Mutating a minibinder against a Paenibacillus sigma factor

Target, from an ECF-subfamily RNA polymerase sigma-70 factor of Paenibacillus: MKRQTTEENLELQAFMKQQSPMTRLLIQLKYVEGYTIEEITEMTEMPLNTIKAKIDNTIKLFKQNRRGIM

Starting binder, 77 residues: MPRARLDARDRRIARELFRDLFRVFRAAEASGETDPREIRRRVRRVLVRAARENGRSVAELTRILSENFGSLPSFFL

A model of the two together, with the target as the first chain:
Amino acid sequence: MKRQTTEENLELQAFMKQQSPMTRLLIQLKYVEGYTIEEITEMTEMPLNTIKAKIDNTIKLFKQNRRGIM
Amino acid sequence: MPRARLDARDRRIARELFRDLFRVFRAAEASGETDPREIRRRVRRVLVRAARENGRSVAELTRILSENFGSLPSFFL
Repeated sequence: MKRQTTEENLELQAFMKQQSPMTRLLIQLKYVEGYTIEEITEMTEMPLNTIKAKIDNTIKLFKQNRRGIM
Repeated sequence: MPRARLDARDRRIARELFRDLFRVFRAAEASGETDPREIRRRVRRVLVRAARENGRSVAELTRILSENFGSLPSFFL
């Protein structure tokens, strides 16, 4: 949490610039602010499964992008 | 300085405002709107409306959002 590599931060920032404002905010809620998926569904009025799928898919894409599989 | 605790009314204002602001992002995604200037205009309209409805200024609403949600308001502003 307190220590991240500069390279990882730059990669994440570049990747997140390619994501929609909605997706960026969902990732912020989950991983920076620490809200649970249940809390996010209450906050946003989006269905729980939709939020989970959006977040999970975004994480998968980031991991694929880092490994160059894309 | 320690984080101020909002009273129940202000927490409700913050939650409702967040919901309305998030709806702007959701609607933009659904319609394919990608122009940041248009999205900011829609965000501003929500803020101005909420300020009037709650007897607050936009600056006060921004503070209330930040006290309740930390750094999140930067996504809208």

The target site is mostly helical. It has a nonpolar patch formed by Pro21, Met22, Leu25, Leu26, Leu29, Met43 and Met46, along with polar residues such as Ser20, Gln28, Glu33, Glu45 and Lys54. The binder meets it with helices 1, 3 and 4.

Each mutant carries one swap in the binder and is compared with the template, the best design so far. All structures and binding effects are computed, not measured, and may be mistaken.

What does Phe69Leu do in helix 3, where the phenylalanine rests against target Met43?

Prediction: The mutant comes out far behind, and the model finds no reliable placement for it. Leucine may be too small to replace the ring.

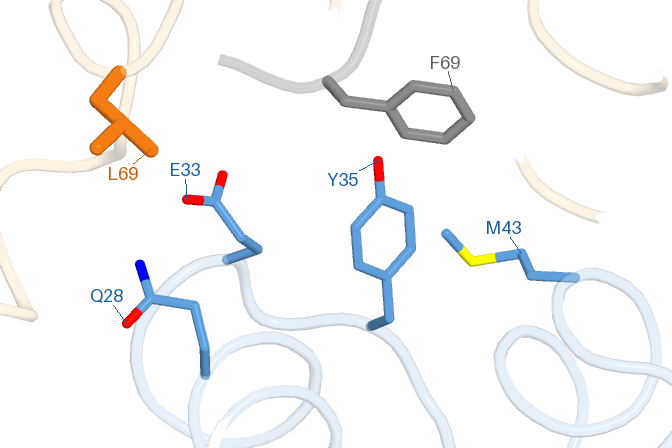
Phe69Leu is overlaid on the template's pose, with the old side chain gray, the new one orange, and target Gln28, Glu33, Tyr35 and Met43 blue. In every panel, a dashed line is a polar contact in that particular model; the description keeps to bonds found in a majority of the models.

How does Phe18Ile fare, replacing a helix 1 ring that touches target Leu25, Leu29 and Met43?

Prediction: Binding is predicted to weaken sharply. Isoleucine only grazes Met43, and contacts shift elsewhere. The shorter, branched side chain probably cannot span the same nonpolar surface.

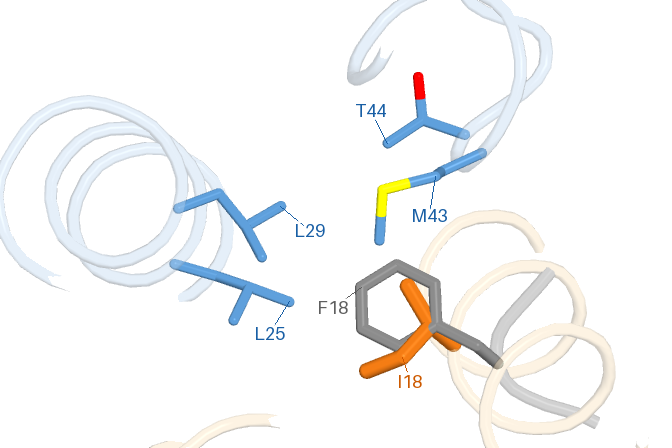
Phe18Ile is shown with target Leu25, Leu29, Met43 and Thr44.

Binder Arg23, in helix 1, forms a salt bridge with target Glu45. What follows from Arg23Lys?

Prediction: The swap is predicted to improve binding, and this mutant becomes the template. Lysine keeps the bridge, while binder Phe18, Ser71 and Leu72 lose contact with target Leu25, Glu33 and Gln28, respectively. These contacts do not explain the gain.

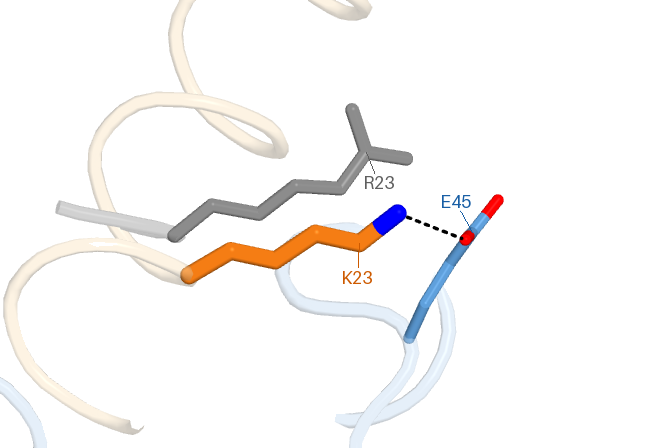
Arg23Lys appears beside target Glu45.

Binder Arg19, a turn away, lies against target Glu45 and pairs with its charge. What about Arg19Ile?

Prediction: This mutant falls far behind, with no dependable bound arrangement. Isoleucine has neither the charge nor the reach that probably suits the glutamate.

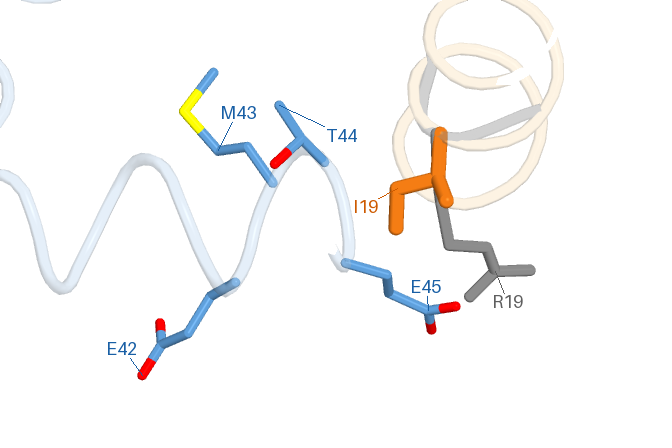
Arg19Ile is overlaid on the template's pose near target Glu42, Met43, Thr44 and Glu45.

What happens with Phe22Leu, where the helix 1 ring sits among target Met22, Leu25, Leu26, Thr44 and Met46?

Prediction: The swap is predicted to impair binding severely, and the binder's placement becomes uncertain. Leucine is still nonpolar but likely covers too little of this surface.

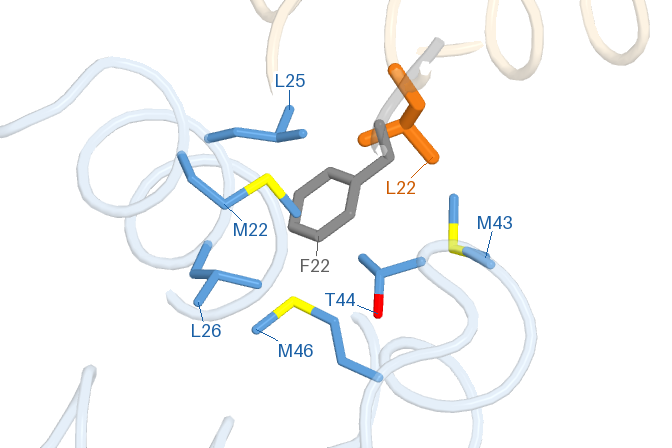
Phe22Leu is shown among target Met22, Leu25, Leu26, Met43, Thr44 and Met46.

And Lys23Val, at the binder lysine now paired with target Glu45?

Prediction: It comes out far behind the template. Valine makes no lasting contact with the target. Since arginine and lysine both form the bridge, a long, positive side chain seems to matter here.

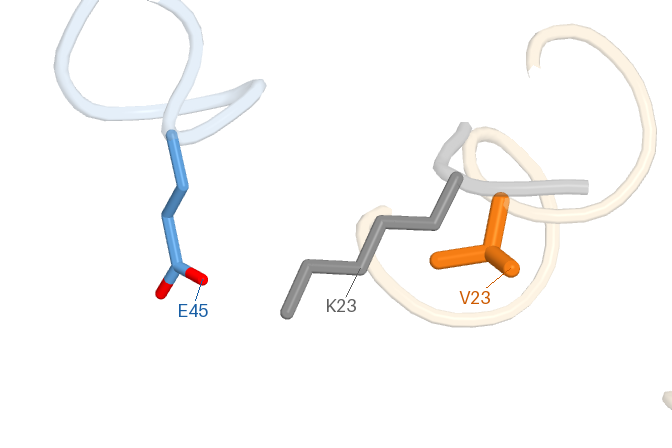
Lys23Val is drawn with target Glu45.

What does Phe22Tyr do by adding a hydroxyl to the ring that meets target Met22, Leu25, Leu26, Thr44 and Met46?

Prediction: Binding is predicted to weaken greatly, and no trustworthy complex emerges. The hydroxyl may crowd this largely nonpolar spot or be buried without a partner.

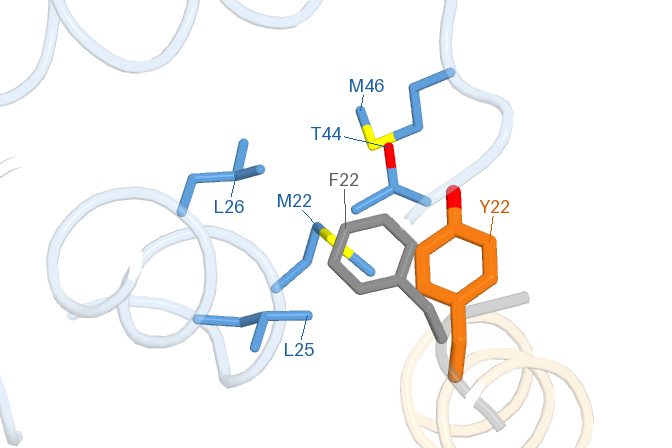
Phe22Tyr appears with target Met22, Leu25, Leu26, Thr44 and Met46.

Binder Glu29, in helix 1, hydrogen-bonds to target Ser20, touches Met22 and forms a salt bridge with Lys54. How does Glu29Ala fare?

Prediction: The mutant lands far behind and cannot be placed with confidence. Alanine's side chain can make neither polar interaction, which is the likely cost.

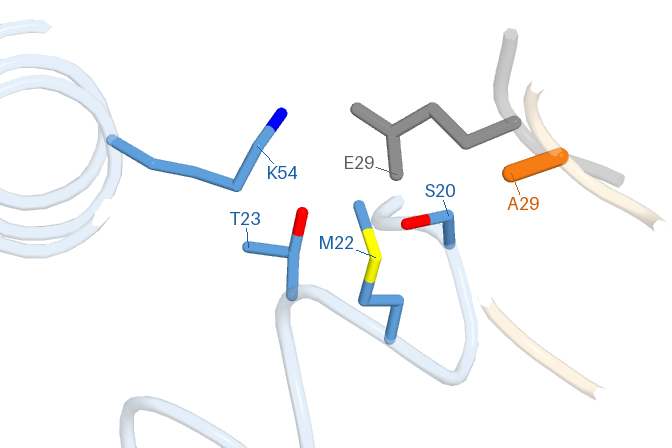
Glu29Ala is shown with target Ser20, Met22, Thr23 and Lys54.

What comes of Leu72Ile in helix 4, where the leucine leans on target Leu29 and Glu33?

Prediction: The swap is predicted to impair binding greatly. Isoleucine keeps those contacts and adds target Leu25 and Gln28, but binder Lys23 loses its bridge to target Glu45. The different branching may shift the whole binder, so extra contacts need not mean a better fit.

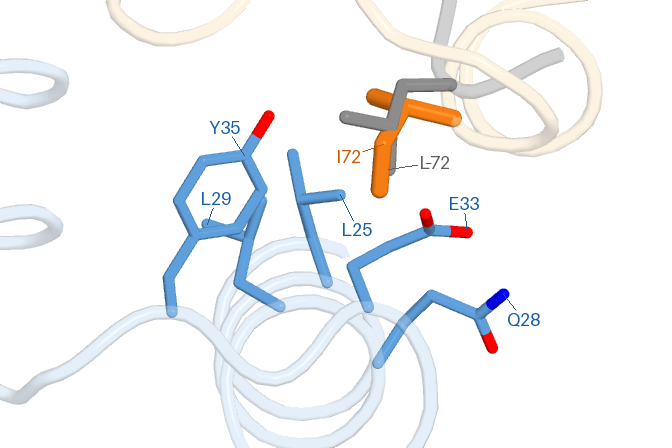
Leu72Ile is drawn with target Leu25, Gln28, Leu29, Glu33 and Tyr35.

What if Phe22Met puts a flexible chain where the ring touches target Met22, Leu25, Leu26, Thr44 and Met46?

Prediction: This mutant comes out far behind. Methionine reaches Met22, Leu25 and Thr44 but misses Leu26 and Met46. Binder Lys23 and Glu29 also lose their links to target Glu45 and Ser20, respectively. The ring's shape probably helps seat helix 1.

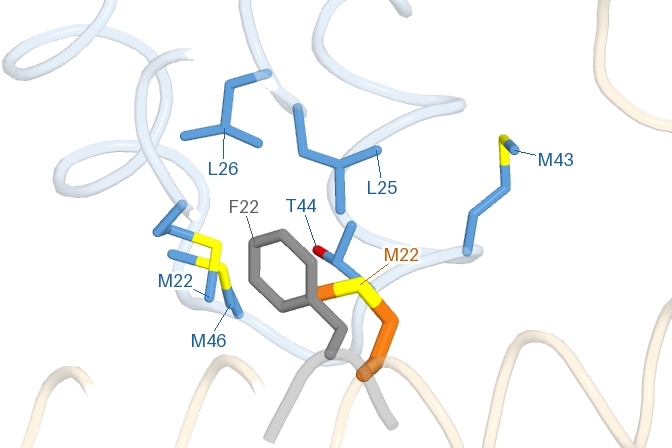
Phe22Met appears among target Met22, Leu25, Leu26, Met43, Thr44 and Met46.

Glu29Asp shortens the binder side chain that engages target Ser20, Met22 and Lys54. What is the effect?

Prediction: It is predicted to strengthen binding and joins Arg23Lys in the template. Aspartate keeps the same hydrogen bond, packing and salt bridge, so contacts alone do not account for the gain. A shorter acid may give up less freedom on binding.

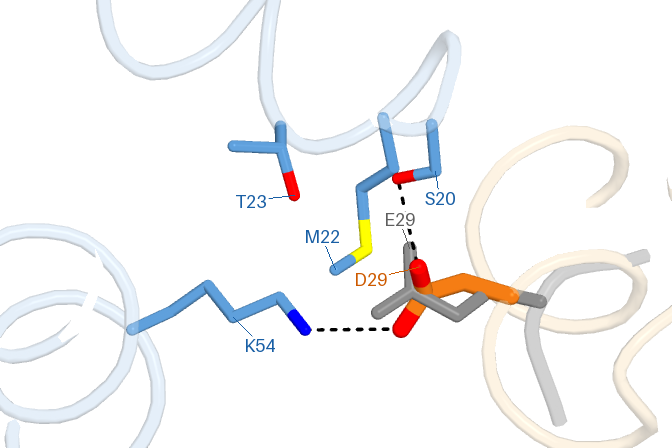
Glu29Asp is shown with target Ser20, Met22, Thr23 and Lys54.

What does Ala14Gly do at a helix 1 position with no persistent target contact?

Prediction: The mutant comes out behind. Glycine makes no stable contact either, so the cause may lie within the binder, as glycine tends to destabilize helices.

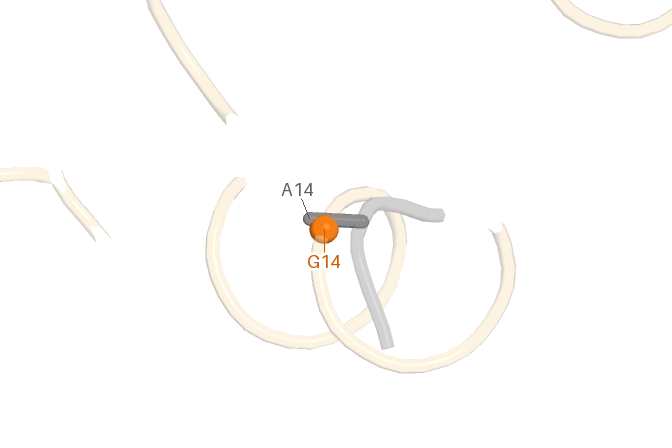
Ala14Gly is shown with no target residue near enough to draw.

How about Arg26Ala, where the helix 1 arginine lies along target Met22 and Met46?

Prediction: Binding is predicted to weaken markedly. Alanine scarcely reaches either methionine, suggesting that arginine's long chain supplies useful packing.

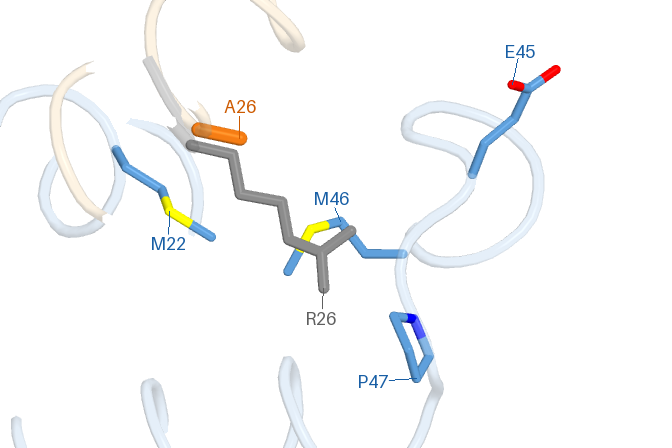
Arg26Ala appears with target Met22, Glu45, Met46 and Pro47.

What happens when Phe69Tyr adds a hydroxyl to the binder ring resting on target Met43?

Prediction: The mutant comes out about level, and the template keeps phenylalanine. Tyrosine also sits against Met43, so this position apparently has room for the hydroxyl.

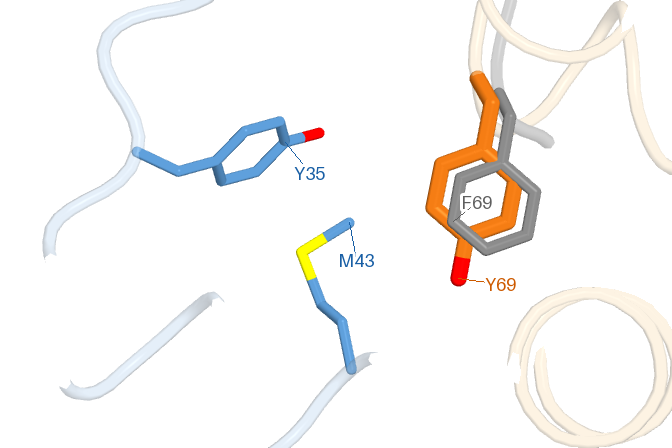
Phe69Tyr is drawn beside target Tyr35 and Met43.

How does Arg19His fare, replacing the binder arginine that touches target Glu45 and forms a salt bridge with it?

Prediction: The swap is predicted to impair binding severely. Histidine hydrogen-bonds to the backbone of target Met43 instead, and binder Lys23 loses its own bridge to Glu45. Like isoleucine, the shorter, mostly neutral histidine seems a poor partner for that acid.

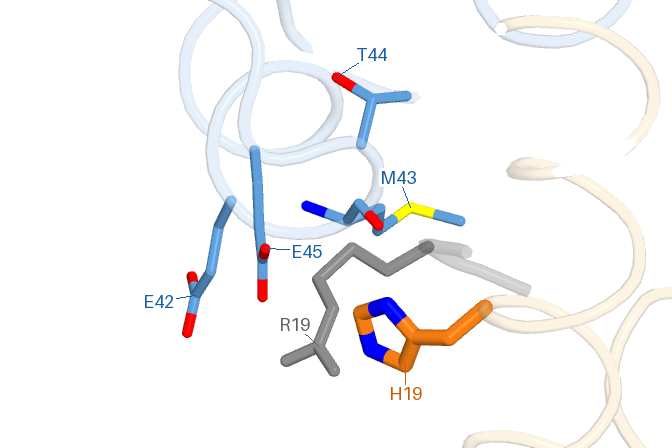
Arg19His is shown with target Glu42, Met43, Thr44 and Glu45.

What about Phe25Leu, at a helix 1 ring covering target Pro21, Met22 and Leu25?

Prediction: Predicted binding is essentially unchanged, and the swap is not carried forward. Leucine retains target Pro21 and Met22 but not Leu25, while binder Asp29 gains packing against target Ser20. A smaller nonpolar group appears sufficient.

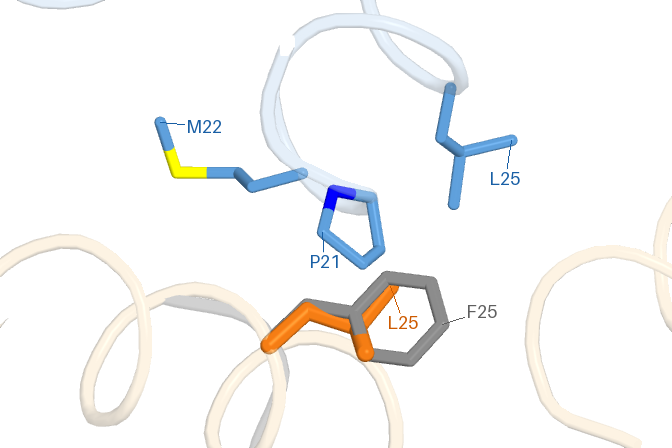
Phe25Leu appears with target Pro21, Met22 and Leu25.

What does Phe69Leu do in the template carrying Lys23 and Asp29, where the ring still meets target Met43?

Prediction: It falls far behind here too. Leucine only brushes target Glu33, Tyr35 and Met43, and binder Asp29 loses its bridge to target Lys54. With tyrosine tolerated, this points to a need for an aromatic ring.

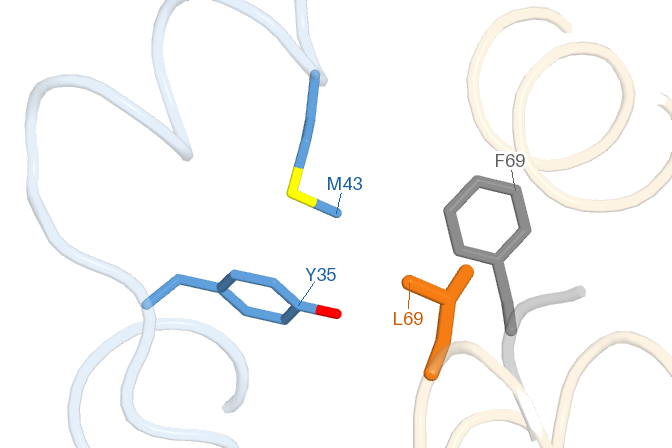
Phe69Leu is shown beside target Tyr35 and Met43.

What follows from Phe75Met in helix 4, where the ring lies against target Arg24, Leu25 and Gln28?

Prediction: The swap is predicted to weaken binding greatly. Methionine touches the same residues, so local contacts offer no explanation. Binder Lys23 does lose its bridge to target Glu45, perhaps reflecting a shift in how the binder sits.

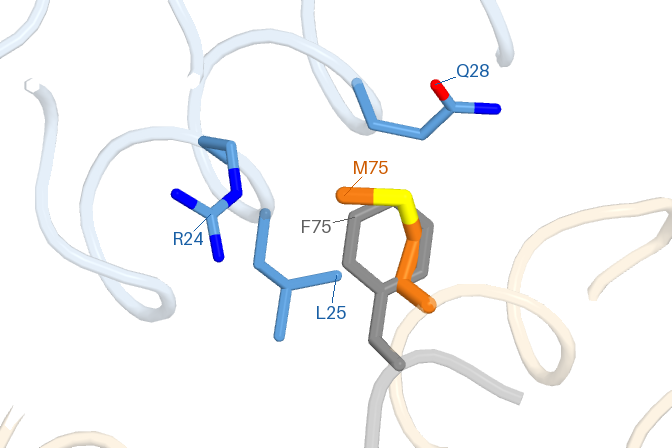
Phe75Met is drawn with target Arg24, Leu25 and Gln28.

The best design overall carries Arg23Lys and Glu29Asp. It comes out far ahead of the start in the prediction, with a confidently modelled interface.

Final binder: MPRARLDARDRRIARELFRDLFKVFRAADASGETDPREIRRRVRRVLVRAARENGRSVAELTRILSENFGSLPSFFL

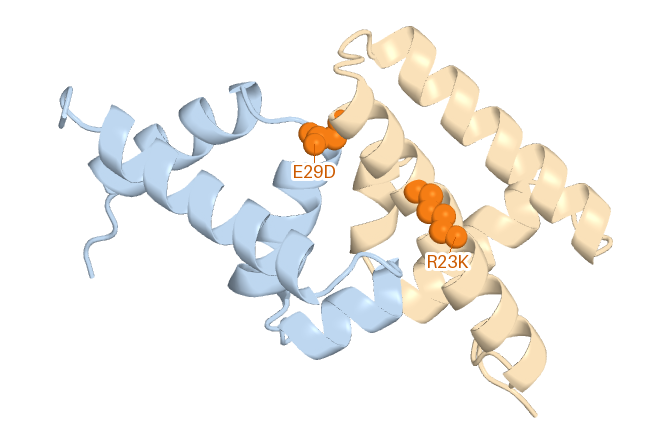
The final complex shows the target in pale blue and the binder in pale orange, with the changed side chains, Lys23 and Asp29, as orange spheres.

What does this target want from a binder? The predictions favor phenylalanine at binder positions 18, 22 and 75, phenylalanine or tyrosine at 69, and leucine over isoleucine at 72. Position 25 accepts phenylalanine or leucine, while Arg26 offers a long side chain to target Met22 and Met46. Around this packing they favor matched charges: binder Arg19 and Lys23 facing target Glu45, and binder Asp29 facing target Ser20 and Lys54. They disfavor removing those charges, trimming position 26 to alanine, giving up the rings at 18, 22, 69 or 75, adding a hydroxyl at 22, and putting glycine into the helix at 14.